User: The target is a lipocalin-like domain-containing protein from unclassified Flavobacteriaceae.

Target sequence: MNIKYFFSILVILLSCNDSKKIDTNLLNGYWMIENVSRENEVFRLDNTTLVDFYKIKDYSGWRTKVKPLIDNSFRTSNNKVFIKIIKNEEKISLAIKTPWDNWEEELLKLDSISLILKIEDKIFRYIKIR

Starting nanobody binder, numbered sequentially: QVQLQQSGGGLVQAGGSLRLSCAASGRTSGINAYGWFRQAPGKEREFVGGIFTYFDSITYADSVRGRFTISRDDAKATVYLQMNSLKPEDTAVYYCATSDDPRTPRSRGLYGIWGQGTQVTVSS

Predicted starting complex, target first:
């Protein structure tokens, strides 16, 4: 049996594996918190007037709080937090860094309208508003 | 708009106790977390402990866990820091702060409104 044919078959088999890829561009935009939950409790955040704005390119970027105004514009704050998106075999996380601290937020869901983050025992659900 | 008025503090011997208060006034309905921070001379402001307004969830820095207790009085819009078994290294200006971010009470960068500060001095 010719070794050349074995090598060709092996290369073909290796090329069939796709890695699951997150579309980090879906984070870009404006997100409003809907609720926070843990095990047996849900809290709706109906009175918040602040929105998170994400600016992500590839696997890094930042977010900041913004205030929606009546003319549909946003007032930007100066308190950016920096983000690296970290993916491993078990989970995808946002590694958050400020001048004083850092933490991780597990990314449970991200599509065109929904963002779900987990921190410890709490689940944070956001809806995209632009 | 929210204002924070701090009270309490002072001089105490090591092993003693103090209770700090932080009263919020104004539009308090948007507060999702209260935090306690401290700053010793020549050092950066550090997290001491925090409480979410929406759960029975309280977080402490490791250096104070078991010695400090945070409690909240919703009717008075006031949070307290009960400090027991005080050590000289607890000497600092203590700040309360509020955040409208529901994610974590320990990040200084998430707090937008700060109290005026209260000196705590622990003598050996």
């Amino acid at each position: 049996m010719n070794i050349k044919y074995f090598f060709s078959i092996l290369v073909i088999l290796l090329s069939c594996n796709d890695s699951k890829k997150i579309d980090t561009n879906l984070l870009n935009g404006y997100w409003m918190i809907e609720n926070v939950s843990r095990e047996n409790e849900v809290f709706r955040l109906d009175n918040t007037t602040l929105v998170d704005f994400y600016k992500i390119k590839d696997y890094s970027g930042w977010r900041t709080k913004v205030k929606p105004l009546i003319d549909n514009s946003f007032r930007t704050s100066n308190n950016k937090v920096f983000i690296k998106i970290i993916k491993n075999e078990e989970k995808i996380s946002l590694a958050i860094k400020t001048p004083w601290d850092n933490w991780e937020e597990e990314l449970l869901k991200l599509d065109s309208i929904s963002l779900i983050l987990k921190i410890e025992d709490k689940i944070f659900r956001y809806i995209k508003i632009r | 708009q929210v204002q924070l008025q701090q009270s309490g503090g002072g001089l105490v011997q090591a092993g003693g106790s103090l209770r700090l208060s932080c009263a919020a006034s104004g539009r308090t309905s948007g507060i999702n977390a209260y935090g306690w921070f401290r700053q010793a001379p020549g050092k950066e402001r550090e997290f001491v402990g925090g409480i979410f307004t929406y759960f029975d969830s309280i977080t402490y820095a490791d250096s104070v866990r078991g010695r400090f207790t945070i409690s909240r009085d919703d009717a008075k819009a006031t949070v307290y820091l009960q400090m027991n078994s005080l050590k000289p290294e607890d000497t600092a200006v203590y700040y309360c702060a509020t955040s409208d971010d529901p994610r974590t009470p320990r990040s200084r960068g998430l707090y937008g409104i700060w109290g005026q500060g209260t000196q705590v001095t622990v003598s050996s």

Advisor: All structures and binding changes here are computational predictions, not observations.

User: What happens with binder Arg103 to Gly, in CDR3?

Advisor: Predicted affinity is much lower, and no reliable pose emerges. Arginine forms a salt bridge with target Asp52 and rests against Ile119 and Phe124. Glycine can do neither.

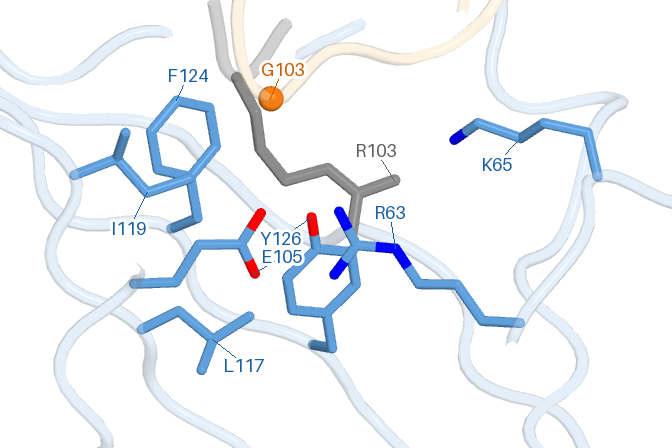
Arg103 to Gly near target Ile119 and Phe124, with the old side chain gray, the new residue orange and the target blue. Only one of the repeated predictions is pictured each time, with dashes for its possible hydrogen bonds; only those that persist from model to model count as bonds in the text.

User: And Arg103 to Leu with Thr104 to Leu?

Advisor: The pair is computed to be strongly unfavorable, again without a dependable pose. Leucine cannot supply arginine's charge, though replacing Thr104, which touches target Trp103, may also matter.

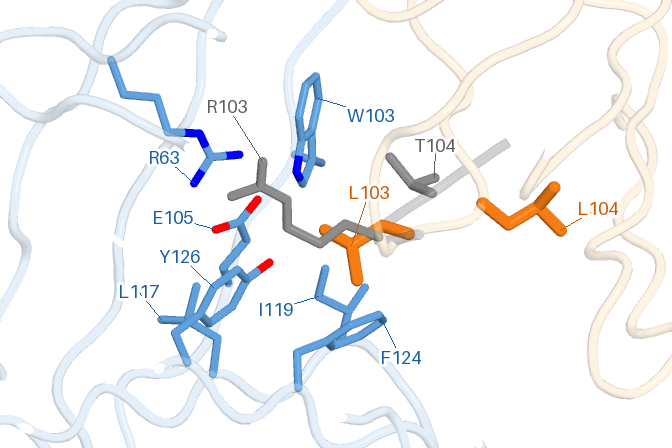
Arg103 to Leu and Thr104 to Leu, overlaid on the earlier pose near target Trp103 and Phe124.

User: What about Asp56 to Pro in CDR2, with Arg106 to Lys in CDR3?

Advisor: Predicted affinity is essentially unchanged, so the start remains the current lead. Asp56 only grazes target Arg38, while proline meets Phe43. Binder Tyr54 and Phe55 give up some packing, perhaps offsetting that. Position 106 hardly engages either way.

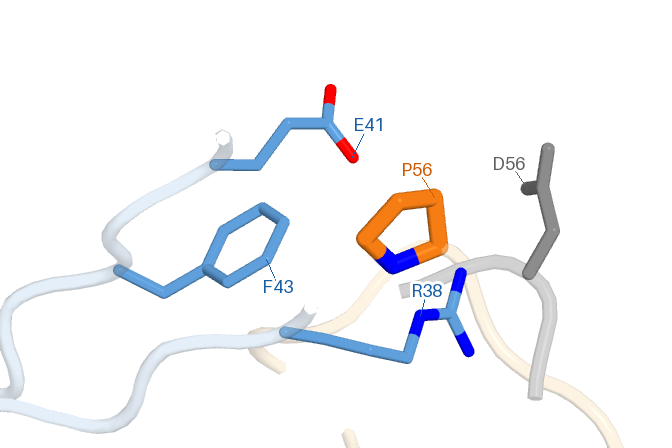
Asp56 to Pro beside target Arg38 and Phe43.

User: How does the binder's Asp101 to Gly fare?

Advisor: It is computed to be highly unfavorable, leaving the pose uncertain. This CDR3 aspartate pairs with target Lys65, and glycine removes that salt bridge while probably loosening the loop.

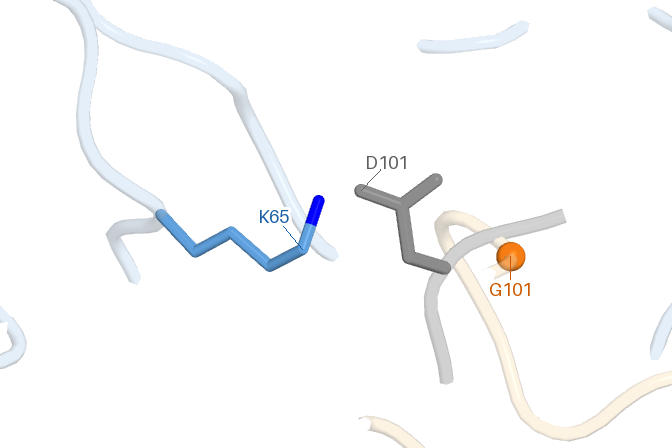
Binder Asp101 to Gly near target Lys65.

User: And Phe55 to Met, in CDR2?

Advisor: Predicted affinity is much higher, making this the current lead. Phenylalanine spreads across target Val36, Ser37, Arg38, Glu41, Phe43 and Lys122, whereas methionine keeps Phe43 and Lys122. The binder's Asp56 gains a backbone hydrogen bond to target Arg38, so the flexible chain may let the loop settle better.

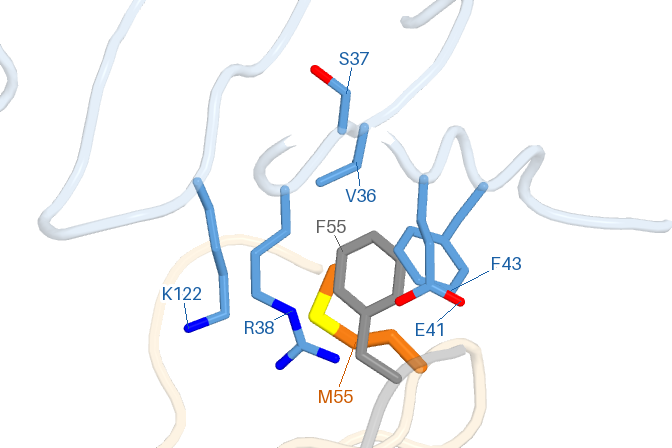
Phe55 to Met among target Arg38, Phe43 and Lys122.

User: What does neighboring Tyr54 to Ile do?

Advisor: It brings much lower predicted affinity. Tyrosine touches target Val36 and Leu45, but isoleucine reaches only Leu45, and the Asp56 hydrogen bond disappears. A short, branched side chain seems unable to span this hydrophobic patch.

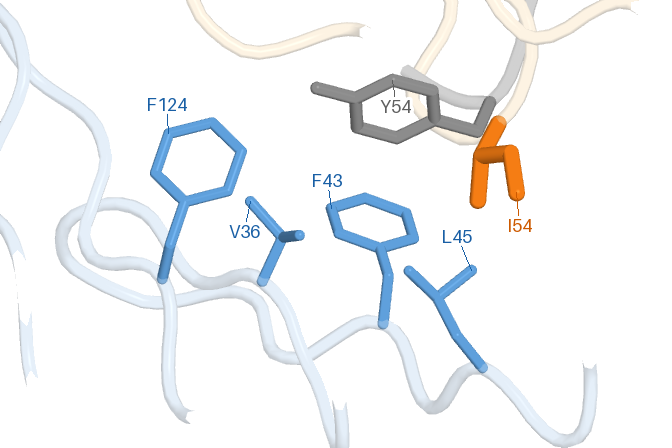
Tyr54 to Ile near target Val36 and Leu45.

User: How about Asp100 to Ala with Arg106 to Asn, both in CDR3?

Advisor: This candidate is computed to be very unfavorable, and it docks differently. Asp100 lies against target Leu50 and Lys65, while alanine ends up at Trp100. Asn106 merely brushes target Phe43 and Arg44. Either replacement could drive the shift.

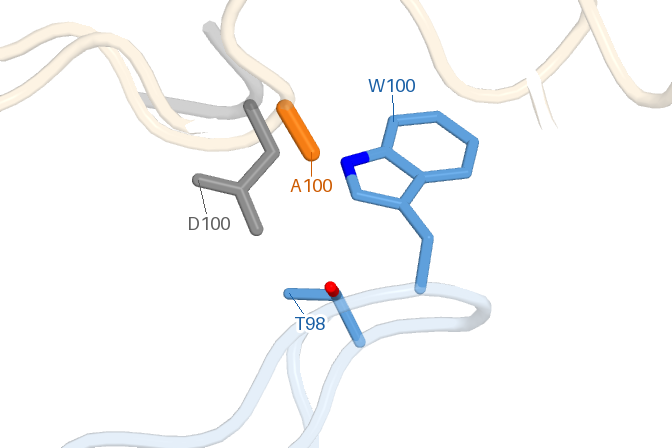
Asp100 to Ala near target Thr98 and Trp100, with the old binder overlaid on the new pose.

User: And Met55 to Ile with Arg103 to His?

Advisor: Predicted affinity is far lower. Isoleucine keeps methionine's partners and adds target Arg38. Histidine retains a hydrogen bond to target Tyr126 but loses Asp52 and Phe124. That suggests the shorter, mostly neutral histidine is costly, though it is not tested alone.

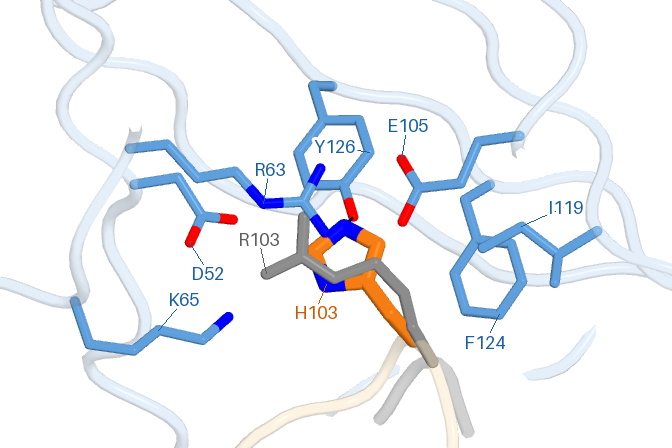
Arg103 to His among target Asp52, Phe124 and Tyr126.

User: What comes of Asn32 to Leu in CDR1, with Ile58 to Thr in CDR2?

Advisor: Together they are computed to be favorable, and both enter the current lead. Asparagine scarcely reaches target Leu45 and Leu50, while leucine nestles against Leu50. Position 58 has no lasting contact before or after, so the hydrophobic match is a plausible but unproven cause.

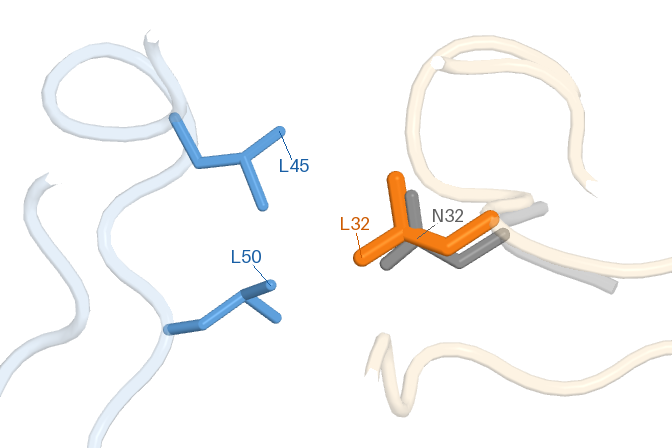
Asn32 to Leu beside target Leu45 and Leu50.

User: What about Arg103 to Ser?

Advisor: Predicted affinity is lower. Serine still touches target Phe124, but loses the Asp52 salt bridge, the Tyr126 hydrogen bond and packing with Arg63 and Ile119. The site appears to need both reach and charge.

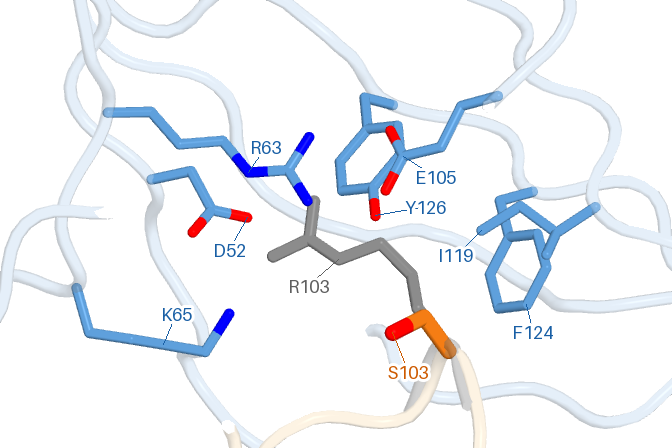
Arg103 to Ser near target Asp52, Phe124 and Tyr126.

User: And Tyr54 to Phe with Met55 to Ala?

Advisor: The combination is computed to be unfavorable. Phenylalanine preserves tyrosine's contacts with target Val36, Phe43 and Leu45. Alanine keeps only Phe43, losing Val36, Arg38 and Lys122, and the Asp56 hydrogen bond goes. Alanine may be too small, though the missing tyrosine hydroxyl could contribute.

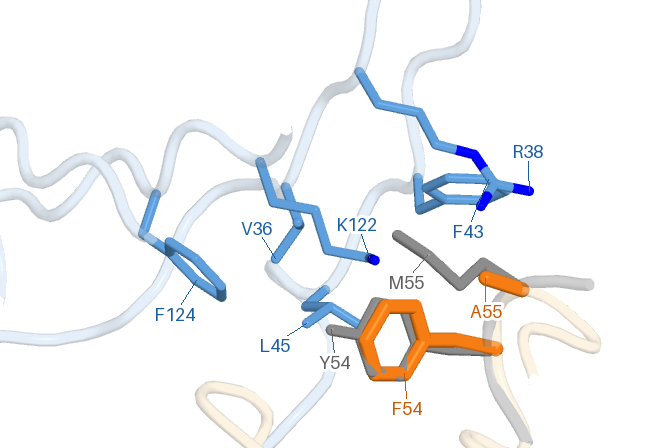
Tyr54 to Phe and Met55 to Ala near target Val36, Phe43 and Lys122.

User: How do Pro102 to Phe and Arg103 to Tyr fare?

Advisor: They give sharply lower predicted affinity. Phenylalanine trades target Leu45 for wider packing that includes Ile33 and Leu50, and tyrosine hydrogen-bonds to target Asp52 and Tyr126. These contacts apparently cannot make up for losing the salt bridge, proline's rigidity, or both.

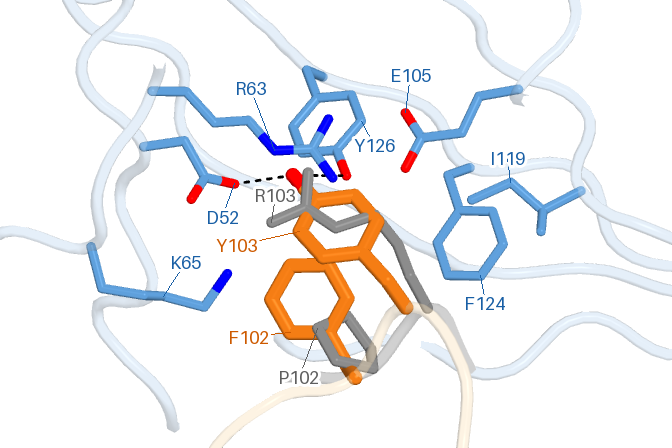
Pro102 to Phe and Arg103 to Tyr among target Asp52, Phe124 and Tyr126.

User: What about Leu32 to Glu with Asp100 to Asn?

Advisor: Predicted affinity is lower for this pair. Position 32 moves from target Leu50 to Leu45, putting a charge against a hydrophobic residue. Asparagine keeps aspartate's packing but offers no negative charge near target Lys65. Either could hurt, and the Asp56 hydrogen bond is also lost.

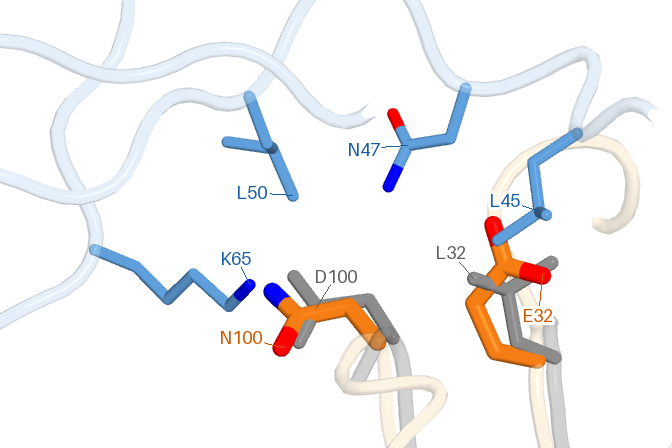
Leu32 to Glu and Asp100 to Asn near target Leu45, Leu50 and Lys65.

User: And Gly30 to Asp in CDR1, with Gly109 to Lys in CDR3?

Advisor: This candidate is computed to be favorable and becomes the current lead. Neither glycine engages the target much. Aspartate now touches target Leu50 and forms a salt bridge with Lys67. Lysine lies along target Val81, Thr98 and Trp100, hydrogen-bonding to Asn79 and the Lys80 backbone. Both extend the interface, so the credit cannot be divided.

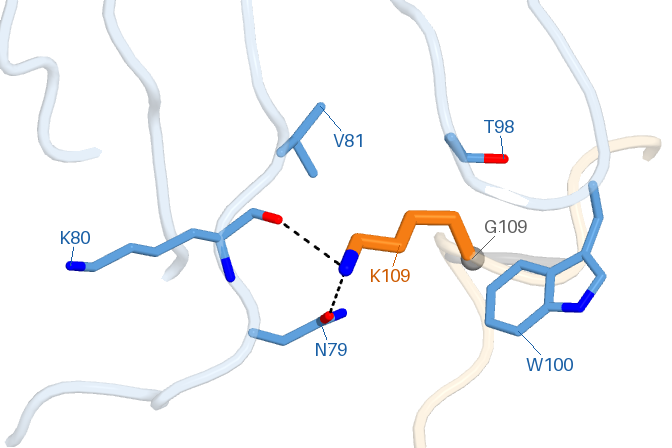
Gly109 to Lys among target Asn79, Lys80, Val81, Thr98 and Trp100.

User: What happens with Tyr54 to Thr and Ser107 to Arg?

Advisor: Predicted affinity is substantially lower. Threonine loses target Val36, as isoleucine does. In CDR3, arginine exchanges serine's hydrogen bond to target Asp101 for a salt bridge with Glu120, and binder Thr104 leaves target Trp103. The new charge pair seems insufficient compensation.

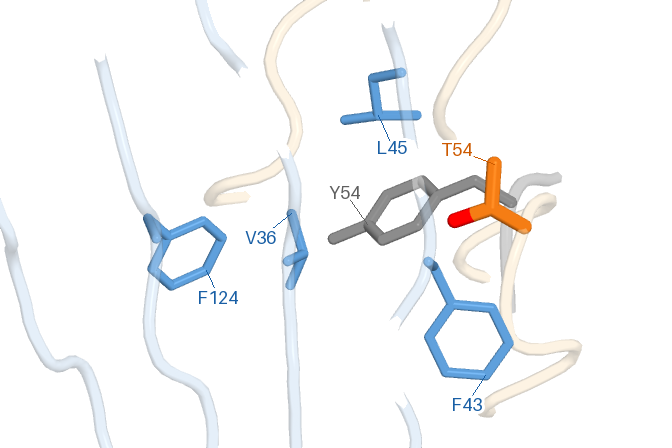
Tyr54 to Thr near target Val36, Phe43 and Leu45.

User: And Met55 to Trp?

Advisor: The replacement is computed to be unfavorable. Tryptophan adds target Val36, Ser37 and a hydrogen bond to Glu41, but binder Tyr54 loses target Leu45 and the Asp56 hydrogen bond vanishes. Like phenylalanine here, the ring touches more yet seems to displace its neighbors.

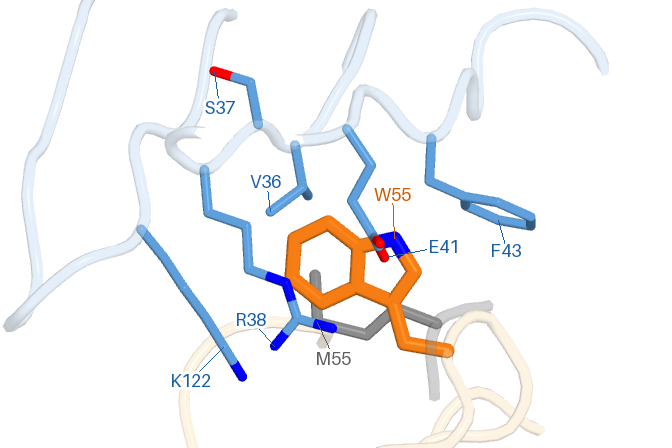
Met55 to Trp among target Val36, Glu41 and Phe43.

User: How about the binder's Asp101 to Glu with Ser107 to Ile?

Advisor: Predicted affinity is lower. Glutamate keeps the salt bridge to target Lys65. Isoleucine still touches target Trp103 but cannot make serine's hydrogen bond to target Asp101. Binder Asp30 also loses its salt bridge, hinting at a wider shift that either replacement could cause.

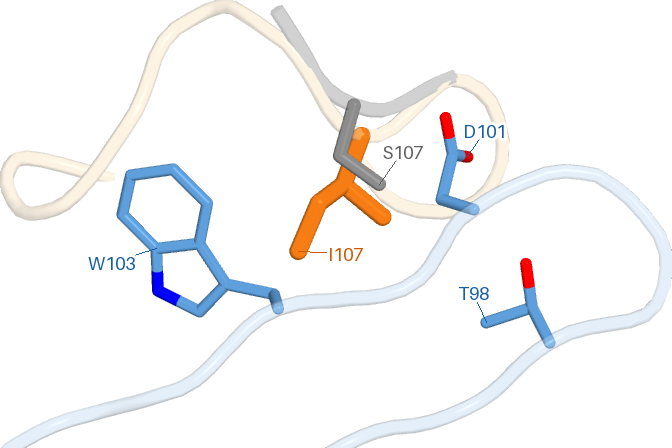
Ser107 to Ile beside target Asp101 and Trp103.

User: Which design comes out best, and what does this target want?

Advisor: The best carries Gly30 to Asp, Asn32 to Leu, Phe55 to Met, Ile58 to Thr and Gly109 to Lys. Its predicted affinity is much higher than the start's, and its modelled interface is confident.

Final sequence: QVQLQQSGGGLVQAGGSLRLSCAASGRTSDILAYGWFRQAPGKEREFVGGIFTYMDSTTYADSVRGRFTISRDDAKATVYLQMNSLKPEDTAVYYCATSDDPRTPRSRKLYGIWGQGTQVTVSS

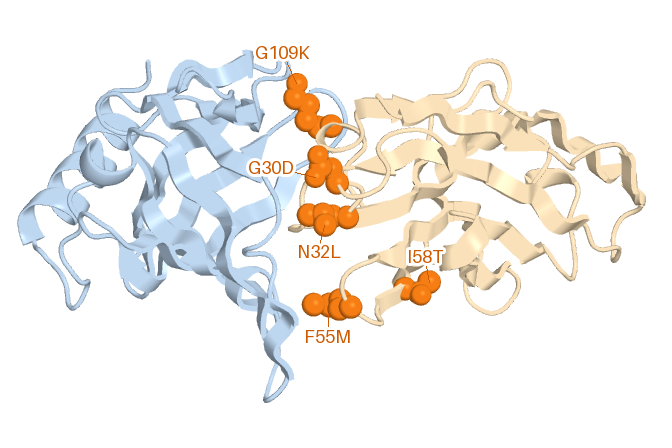
The final complex, with the target pale blue, the binder pale orange and side chains differing from the start as orange spheres.

The predictions favor a CDR3 anchored by charge: binder Arg103 reaching target Asp52, and binder Asp101 pairing with target Lys65. In CDR2 they favor an aromatic residue at 54 across target Val36, Phe43 and Leu45, with flexible methionine at 55 leaving room for the backbone hydrogen bond to target Arg38.

Evidence from paired replacements is less certain. It supports keeping binder Asp100, Pro102 and Ser107, placing hydrophobic Leu32 on target Leu50, acidic Asp30 by target Lys67, and long, polar Lys109 by target Asn79.

The predictions argue against replacing Arg103, putting glycine at binder 101, or using short branched residues at 54 or bulky rings at 55. Extra contacts can come with lower predicted affinity when existing ones are disturbed.